# Nanobody mutations against arsenate reductase from Bacteroidota

Target, arsenate reductase from Bacteroidota: MITLLHNPACSKSSCAMDYSLQFPGLAIQTRWYVQDPLSKTELQELVQKLQLPAREIVRITEKDFIAQFGTETLDEETYLDILVQQPQFLQRPILIDGNTAFIGRPPELILDYLSAKAQA
Starting binder, a nanobody numbered sequentially along the chain shown: QVQLQESGGGLVQAGGSLRLSCAASGRTSSIRVMGWFRQAPGKEREFVAAVNWRRGNTYNADSVKGRFTISRDNAKNTVSLQMNSLKPEDTAVYYCAAVSRSPDSDDYSSYWGQGTQVTVSS

Folding the sequences together gives this model.
């Protein structure tokens, strides 16, 4: 089961699309991470799968984020607590496949991964 | 399993209003989010609005902010979409959607209604 962390309210090209229509042979489920936020445990597991600092999964350059939290580096737990309370700040898109995950930036990384998975 | 049934679609003049409703039945205690998508002819299906079932937070696409209001009735397992100041570009088939979580796992399931036509004449 592949999980795509997606915000359906986002129309920007940098956001994920519903790729299940393009890959009907793959088991893809979409988590609407803003409308159905990840718990702190889910975020901790995500950071482990990504093998990145928590800062890397936060949209720290967004104007609204900077207005609330500034530009200085915060503690790991603080970033996760922010994402629990304000899931709109989660970096996207993110693909999870079992014990692995990655951030799809540029977006072609998502399509390349799914294409390779469909060939296997 | 969750079954979704839309109602309230129809023909309306530009500037008018319409209210869509979606009733959920079946295993409704597992619902986490309900919302609306739409698909216009020749276009991909797009998000319109959603509500978090337990917290009540609502979310709208930018194209409908200020004009559409989503609301829930947890007792009736119903979500409604109040559509005001309708424009011809709002013409589409509107789909109700729900996301549920299995009680025995962390897997999420999506459910979709059959759609209801909304046509906005100029």
């Amino acid at each position: 089961m592949i999980t795509l962390l997606h915000n359906p309210a986002c129309s920007k090209s940098s956001c994920a699309m519903d790729y299940s229509l393009q890959f009907p042979g793959l088991a893809i489920q979409t988590r609407w991470y803003v409308q159905d936020p990840l718990s702190k445990t889910e975020l901790q597991e995500l950071v482990q799968k990504l093998q990145l600092p928590a800062r890397e999964i936060v949209r720290i350059t967004e104007k609204d984020f900077i207005a609330q939290f500034g530009t200085e580096t915060l503690d790991e737990e603080t970033y996760l607590d922010i994402l629990v309370q304000q899931p709109q700040f989660l970096q996207r898109p993110i693909l999870i496949d079992g014990n692995t995950a990655f951030i799809g930036r540029p977006p072609e990384l998502i399509l390349d991964y799914l294409s390779a998975k469909a060939q296997a | 399993q969750v079954q979704l049934q839309e109602s309230g679609g129809g023909l309306v003049q530009a500037g008018g209003s319409l209210r869509l409703s979606c009733a959920a039945s079946g295993r409704t205690s597992s619902i986490r989010v309900m919302g609306w998508f739409r698909q216009a002819p020749g276009k991909e299906r797009e998000f319109v609005a959603a509500v978090n079932w337990r917290r009540g937070n609502t979310y709208n696409a930018d194209s409908v902010k200020g004009r559409f209001t989503i609301s829930r009735d947890n007792a009736k397992n119903t979500v409604s979409l109040q559509m005001n100041s309708l424009k011809p570009e709002d013409t589409a088939v509107y789909y109700c959607a729900a996301v549920s979580r299995s009680p025995d796992s962390d897997d999420y399931s999506s459910y979709w209604g059959q759609g209801t036509q909304v046509t906005v004449s100029s």

All structures and binding effects described here were computed, not measured, and only experiments could confirm them.

Mutant 1. The mutation was V99N, in CDR3 of the binder. Val99 rested against the target's Trp32, a purely nonpolar contact. By the score, the mutant was far superior to the starting design, and it became the best design so far. In the model, Asn99 stayed against Trp32 and its side chain also hydrogen-bonded to the backbone of target Thr30. Nearby, binder Ala97 came into contact with Trp32, and binder Tyr108 gained a hydrogen bond to target Asp36. The likely reason is that a polar side chain could use the exposed backbone of the target strand, which valine could not.

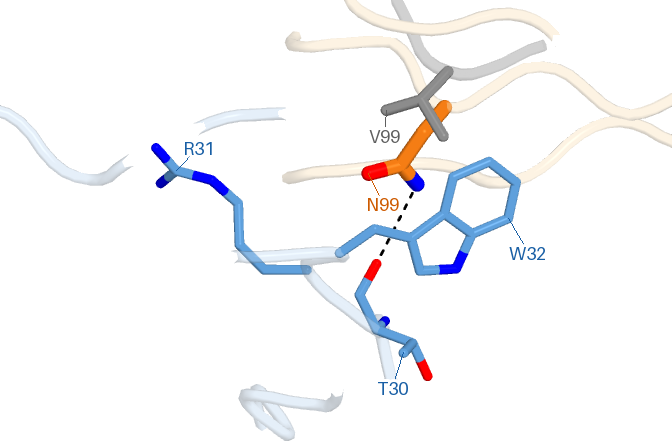
Close-up of V99N, with the old side chain in gray, the new one in orange and target residues Thr30, Arg31 and Trp32 in blue. Here and below, any dashes link polar atoms that lie close in one sampled model; only those that persist from model to model count as bonds in the text.

Mutant 2. The same CDR3 position was changed again, by N99E. Asn99 held the backbone of target Thr30 through a hydrogen bond and lay against Trp32. The mutant was inferior by the score, so Asn99 was kept. Glu99 was modelled with a hydrogen bond to the backbone of Trp32 instead, and it reached Asp36, another acid. The contacts of Ala97 with Trp32 and the hydrogen bond from Tyr108 to Asp36 were both lost. Repulsion between the two negative charges probably outweighed the new hydrogen bond.

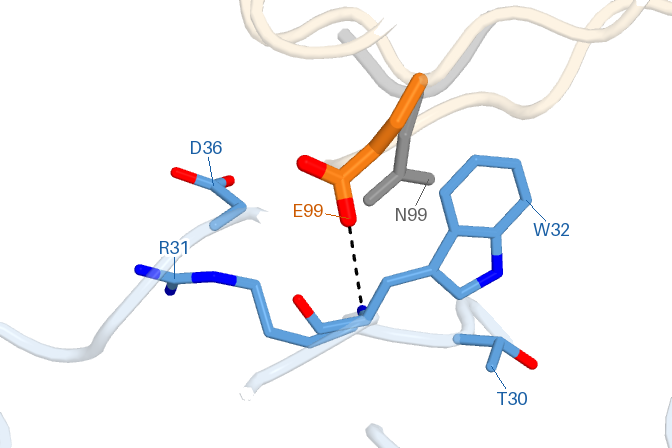
Close-up of N99E, with target residues Thr30, Arg31, Trp32 and Asp36.

Mutant 3. The mutation was Y59L, in CDR2. Tyr59 lay against target residues Val34 and Gln35. The computed ranking put this mutant far below the best design so far, and it was dropped. Leu59 still touched Gln35 but lost Val34, meeting Ala9 instead. Leucine is smaller than tyrosine and has no aromatic ring, so it probably covered this patch less well.

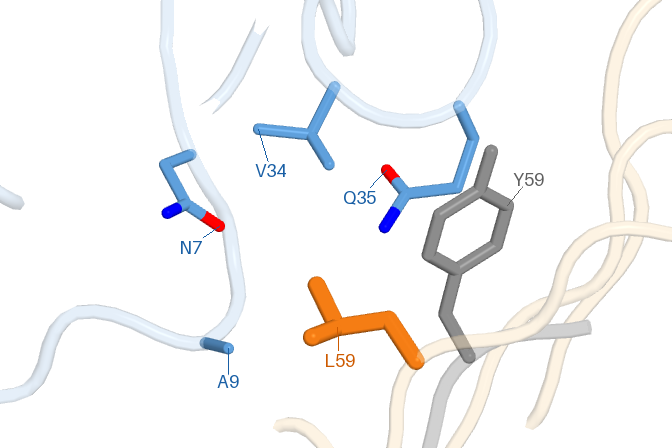
Close-up of Y59L, with target residues Asn7, Ala9, Val34 and Gln35.

Mutant 4. The mutation was D107F, in CDR3. Asp107 hydrogen-bonded to target Gln29 and sat against it. The score for this mutant was level with that of the best design so far, which was left unchanged. Phe107 kept contact with Gln29 and added Met1, but the hydrogen bond was gone. The new nonpolar contact may simply have offset the lost polar one.

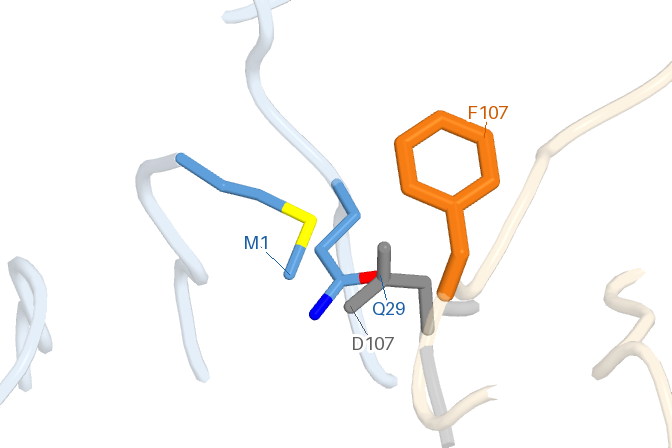
Close-up of D107F, with target residues Met1 and Gln29.

Mutant 5. The mutation was V33D, in CDR1. Val33 was in contact with three target residues, Trp32, Gln35 and Asp36. The mutant was predicted to be far inferior, and Val33 stayed. The model gave no reliable placement for the altered complex, so no new contacts can be described. A negative charge placed beside Asp36 and the nonpolar ring of Trp32 would be expected to fit poorly.

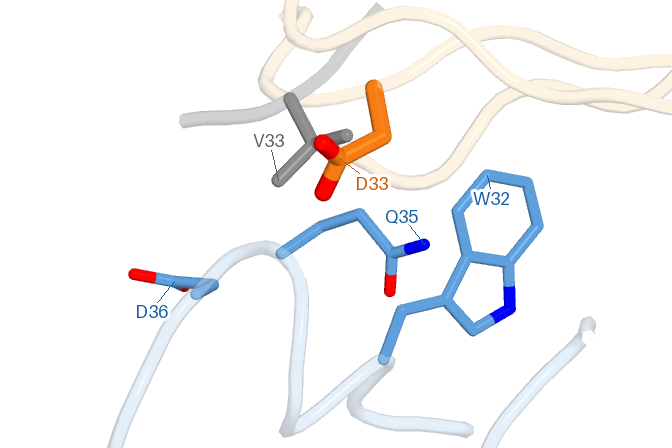
Close-up of V33D, with target residues Trp32, Gln35 and Asp36.

Mutant 6. The mutation was A50S, in CDR2. Ala50 came only marginally close to target Gln35. By the score the mutant was inferior, and alanine was retained. Ser50 made the same marginal approach to Gln35, while two contacts elsewhere disappeared: Ala97 with Trp32, and Asp107 with Gln29. The contacts at position 50 itself do not explain the drop; all that can be said is that the added hydroxyl found no partner on the target.

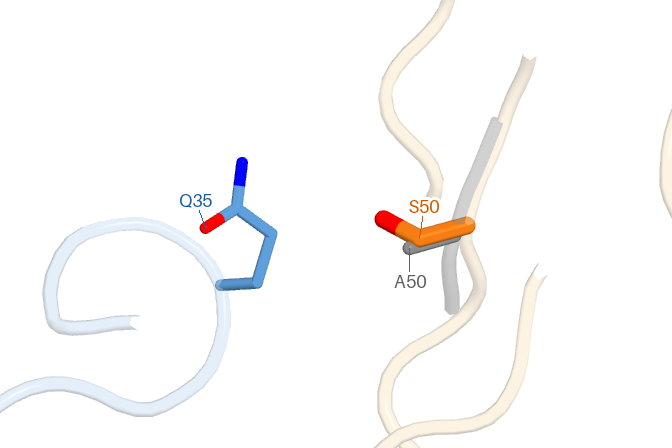
Close-up of A50S, with target residue Gln35.

Mutant 7. Two mutations were made together: R32L in CDR1 and Y108Q in CDR3. Arg32 formed a salt bridge with target Asp36, although it also lay near the like-charged Arg31. Tyr108 touched Arg31 and Asp36, hydrogen-bonded to both, and made a further hydrogen bond to Gln29 through its own backbone. The pair was far inferior by the score, and neither change was carried forward. Leu32 still touched Asp36 but without the salt bridge. Gln108 kept the backbone hydrogen bond to Gln29 and sat against that residue, but no longer engaged Arg31 or Asp36. Losing the charge pairing probably hurt, but this mutant cannot show how the cost was divided between the two positions.

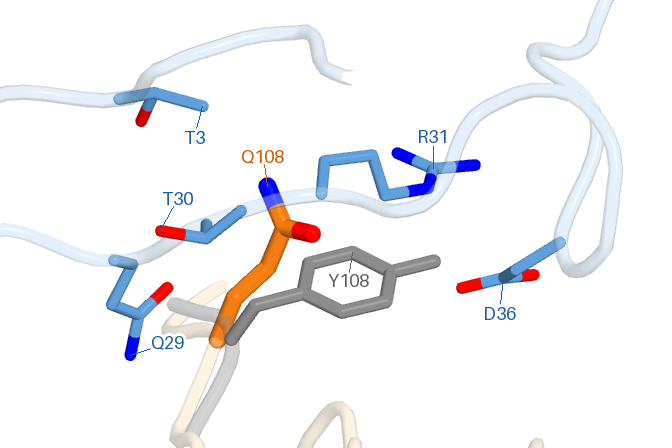
Close-up of Y108Q, with target residues Thr3, Gln29, Thr30, Arg31 and Asp36.

Mutant 8. The mutation was R32Y, made alone in CDR1. Arg32 again began with its salt bridge to target Asp36 and its closeness to Arg31. The mutant was predicted to be far inferior, so arginine remained. No dependable placement came out of the model, and the contacts of Tyr32 are therefore unknown. Tyrosine carries no positive charge to pair with Asp36, which is the simplest explanation. This result shows that replacing Arg32 can be costly by itself, while leaving the effect of Y108Q unresolved.

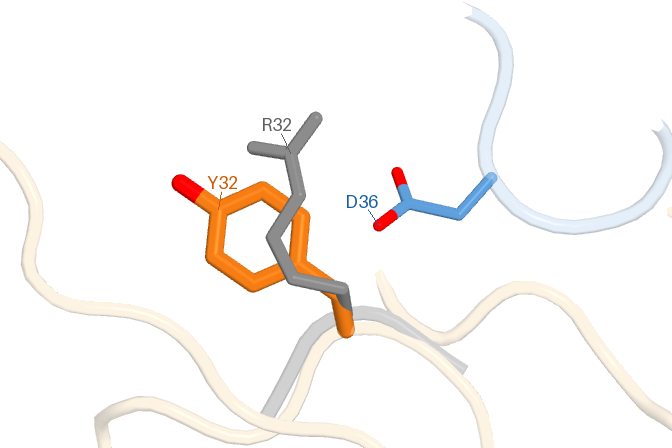
Close-up of R32Y, with target residue Asp36.

Mutant 9. The mutation was D106S, in CDR3. Asp106 had no lasting contact with the target. The mutant was neither superior nor inferior by the score, and the best design so far stood. Ser106 made no lasting contact either, though the neighboring Asp107 lost its contact with Gln29. A side chain that does not reach the target would be expected to matter little.

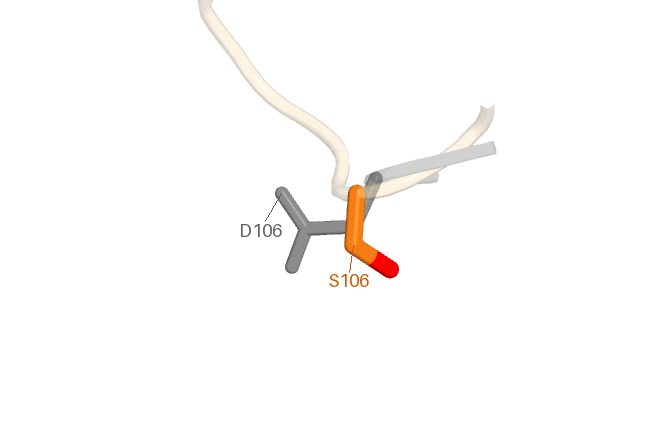
Close-up of D106S, where no target residue is near enough to be drawn.

Mutant 10. The mutation was Y59W, returning to the CDR2 position. Tyr59 was in contact with target residues Val34 and Gln35. This mutant was superior by the score and became the best design so far. Trp59 rested on the same two residues, and Arg32 was no longer modelled close to the like-charged Arg31. The larger aromatic side chain probably covered the Val34 and Gln35 patch more fully, in keeping with the poor showing of leucine there.

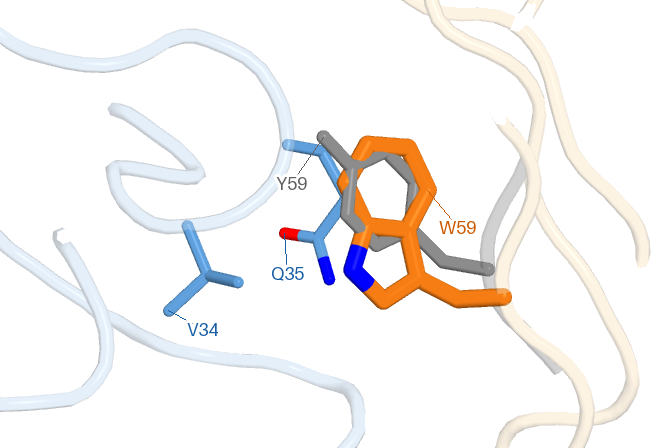
Close-up of Y59W, with target residues Val34 and Gln35.

Mutant 11. The mutation was D107E, in CDR3. In the new background, Asp107 made only slight contact with target residues Met1 and Gln29. The computed result was about equal to that of the best design so far, and aspartate was kept. Glu107 settled more firmly against Gln29, without any clear benefit. The charge was unchanged and the side chain only a little longer, so a small effect is unsurprising.

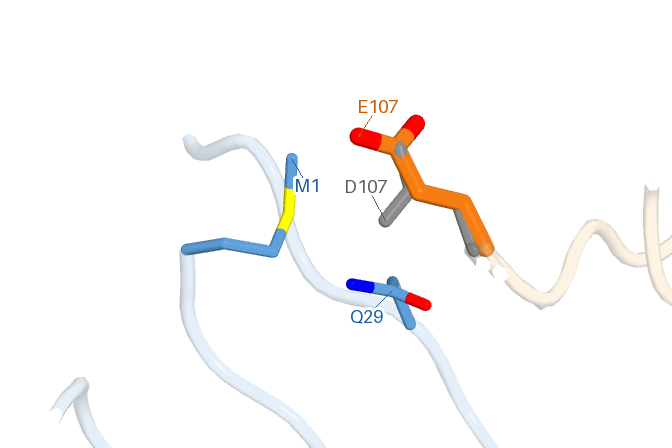
Close-up of D107E, with target residues Met1 and Gln29.

Mutant 12. The mutation was N99L, in CDR3. Asn99 now hydrogen-bonded to the backbone of both Thr30 and Trp32 in the target, and also touched the Trp32 side chain. The mutant was inferior by the score and was not carried forward. Leu99 kept the contact with Trp32 but made neither hydrogen bond. Its nonpolar side chain cannot form them, which probably accounts for the loss.

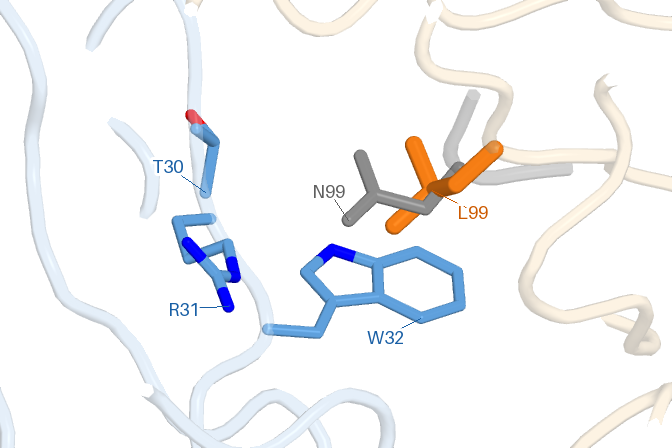
Close-up of N99L, with target residues Thr30, Arg31 and Trp32.

Mutant 13. The mutation was D106N, in CDR3. Asp106 still had no lasting contact with the target. No real difference from the best design so far appeared in the score, and Asp106 was retained. Asn106 also stayed clear of the target. Removing the negative charge therefore seems to matter little here.

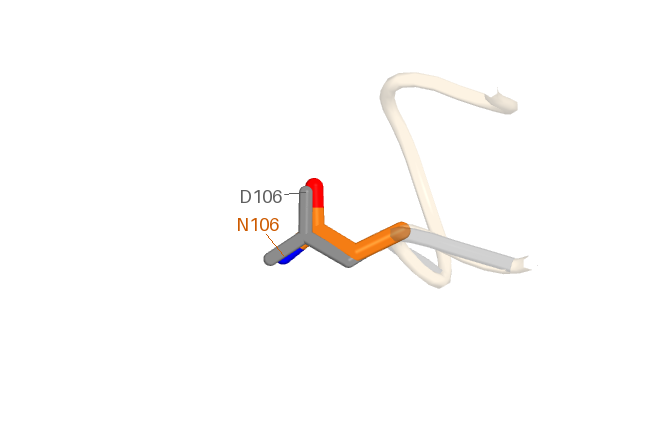
Close-up of D106N, where no target residue is near enough to be drawn.

Mutant 14. The mutation was N99D, in CDR3. Asn99 held the backbone of target residues Thr30 and Trp32 and lay against Trp32. By the score the mutant was far inferior, and asparagine stayed in place. Asp99 kept the hydrogen bond to the Trp32 backbone but lost the one to Thr30, and Tyr108 lost its contact with Asp36. The new acid also sat near target Asp36, so like-charge repulsion is again the probable cause.

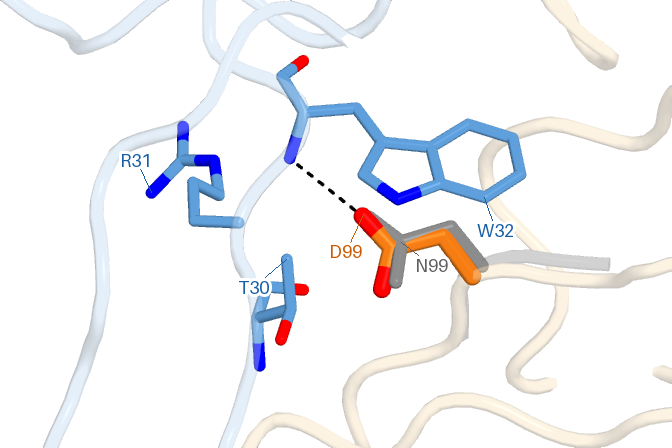
Close-up of N99D, with target residues Thr30, Arg31 and Trp32.

Mutant 15. Two CDR3 mutations were made together: A98H and Y108H. Ala98 only grazed target Trp32. Tyr108 touched Gln29, Arg31 and Asp36, with hydrogen bonds to the last two and another from its own backbone to Gln29. The pair was superior by the score and became the best design so far. The binder shifted on the target: His108 now hydrogen-bonded to the backbone of Ile28, His98 still only grazed Trp32, and binder Arg101 gained a salt bridge with Asp36. That new charge pairing may have helped, but the separate contributions of the two histidines are unknown.

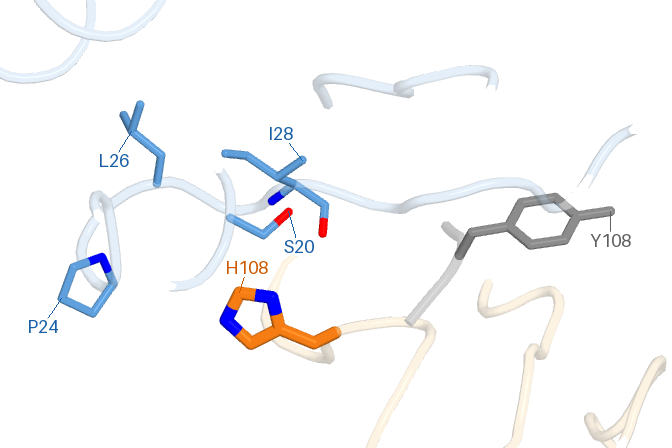
Close-up of Y108H, with the old binder laid onto the new pose and target residues Ser20, Pro24, Leu26 and Ile28.

Mutant 16. Two neighboring CDR3 mutations were combined: D106N and D107E. In the shifted pose, neither aspartate had a lasting contact with the target. The pair came out level with the best design so far by the score, and neither mutation was adopted. Asn106 now touched target Ala27, and Glu107 came marginally close to Ile28. These contacts were probably too slight to matter.

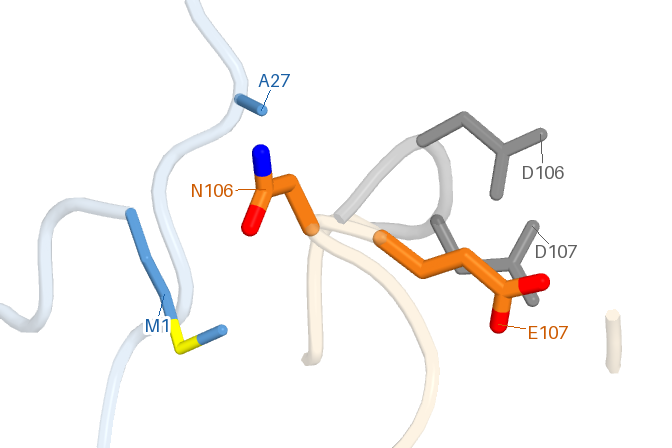
Close-up of D106N and D107E, with the old binder laid onto the new pose and target residues Met1 and Ala27.

The overall best was mutant 15, which carried V99N, Y59W, A98H and Y108H. It was predicted to be far superior to the starting design, though confidence in its modelled interface was only moderate.

Final binder: QVQLQESGGGLVQAGGSLRLSCAASGRTSSIRVMGWFRQAPGKEREFVAAVNWRRGNTWNADSVKGRFTISRDNAKNTVSLQMNSLKPEDTAVYYCAHNSRSPDSDDHSSYWGQGTQVTVSS

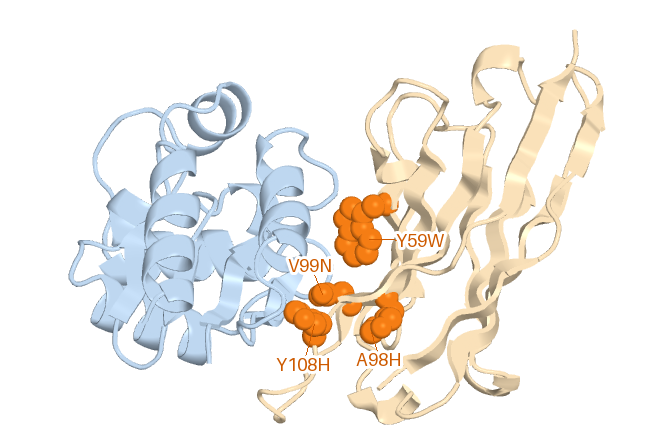
The whole final complex, with the target in pale blue, the binder in pale orange and the side chains that differ from the start as orange spheres.

For this target, the predictions favored a binder that matched the exposed strand from Ile28 to Trp32 with polar side chains, and the neighboring Val34 and Gln35 with a broad aromatic one. Position 99 was the clearest case. Asparagine, neutral and able to hydrogen-bond to the strand's backbone, outranked valine and leucine, which cannot, and also aspartate and glutamate, which brought a negative charge near Asp36. At position 59, tryptophan ranked above tyrosine, and tyrosine far above leucine, so a large aromatic side chain is the one to keep.

Asp36 favored positive charge and disfavored acids nearby. Arg32 should stay: tyrosine in its place was predicted to be far inferior, and leucine fared as badly, though only alongside Y108Q. In the final model Arg32 still touched Asp36, but the salt bridge came from Arg101, which was never varied. Val33 should remain uncharged, since aspartate there was heavily penalized; other nonpolar residues were not tried. Alanine at 50 ranked above serine, for reasons the contacts do not show.

Position 108 calls for more caution. Histidine did well only together with A98H, and glutamine did badly only together with R32L, so neither has been judged alone. Positions 106 and 107 tolerated every change tried and offer little to gain, at least with those side chains. Phe37, Phe47 and Asn52 also touched the target in the final model, the first two at Pro8 and its neighbors and the last at the backbone of Gln35, but they were never mutated, so their importance remains untested.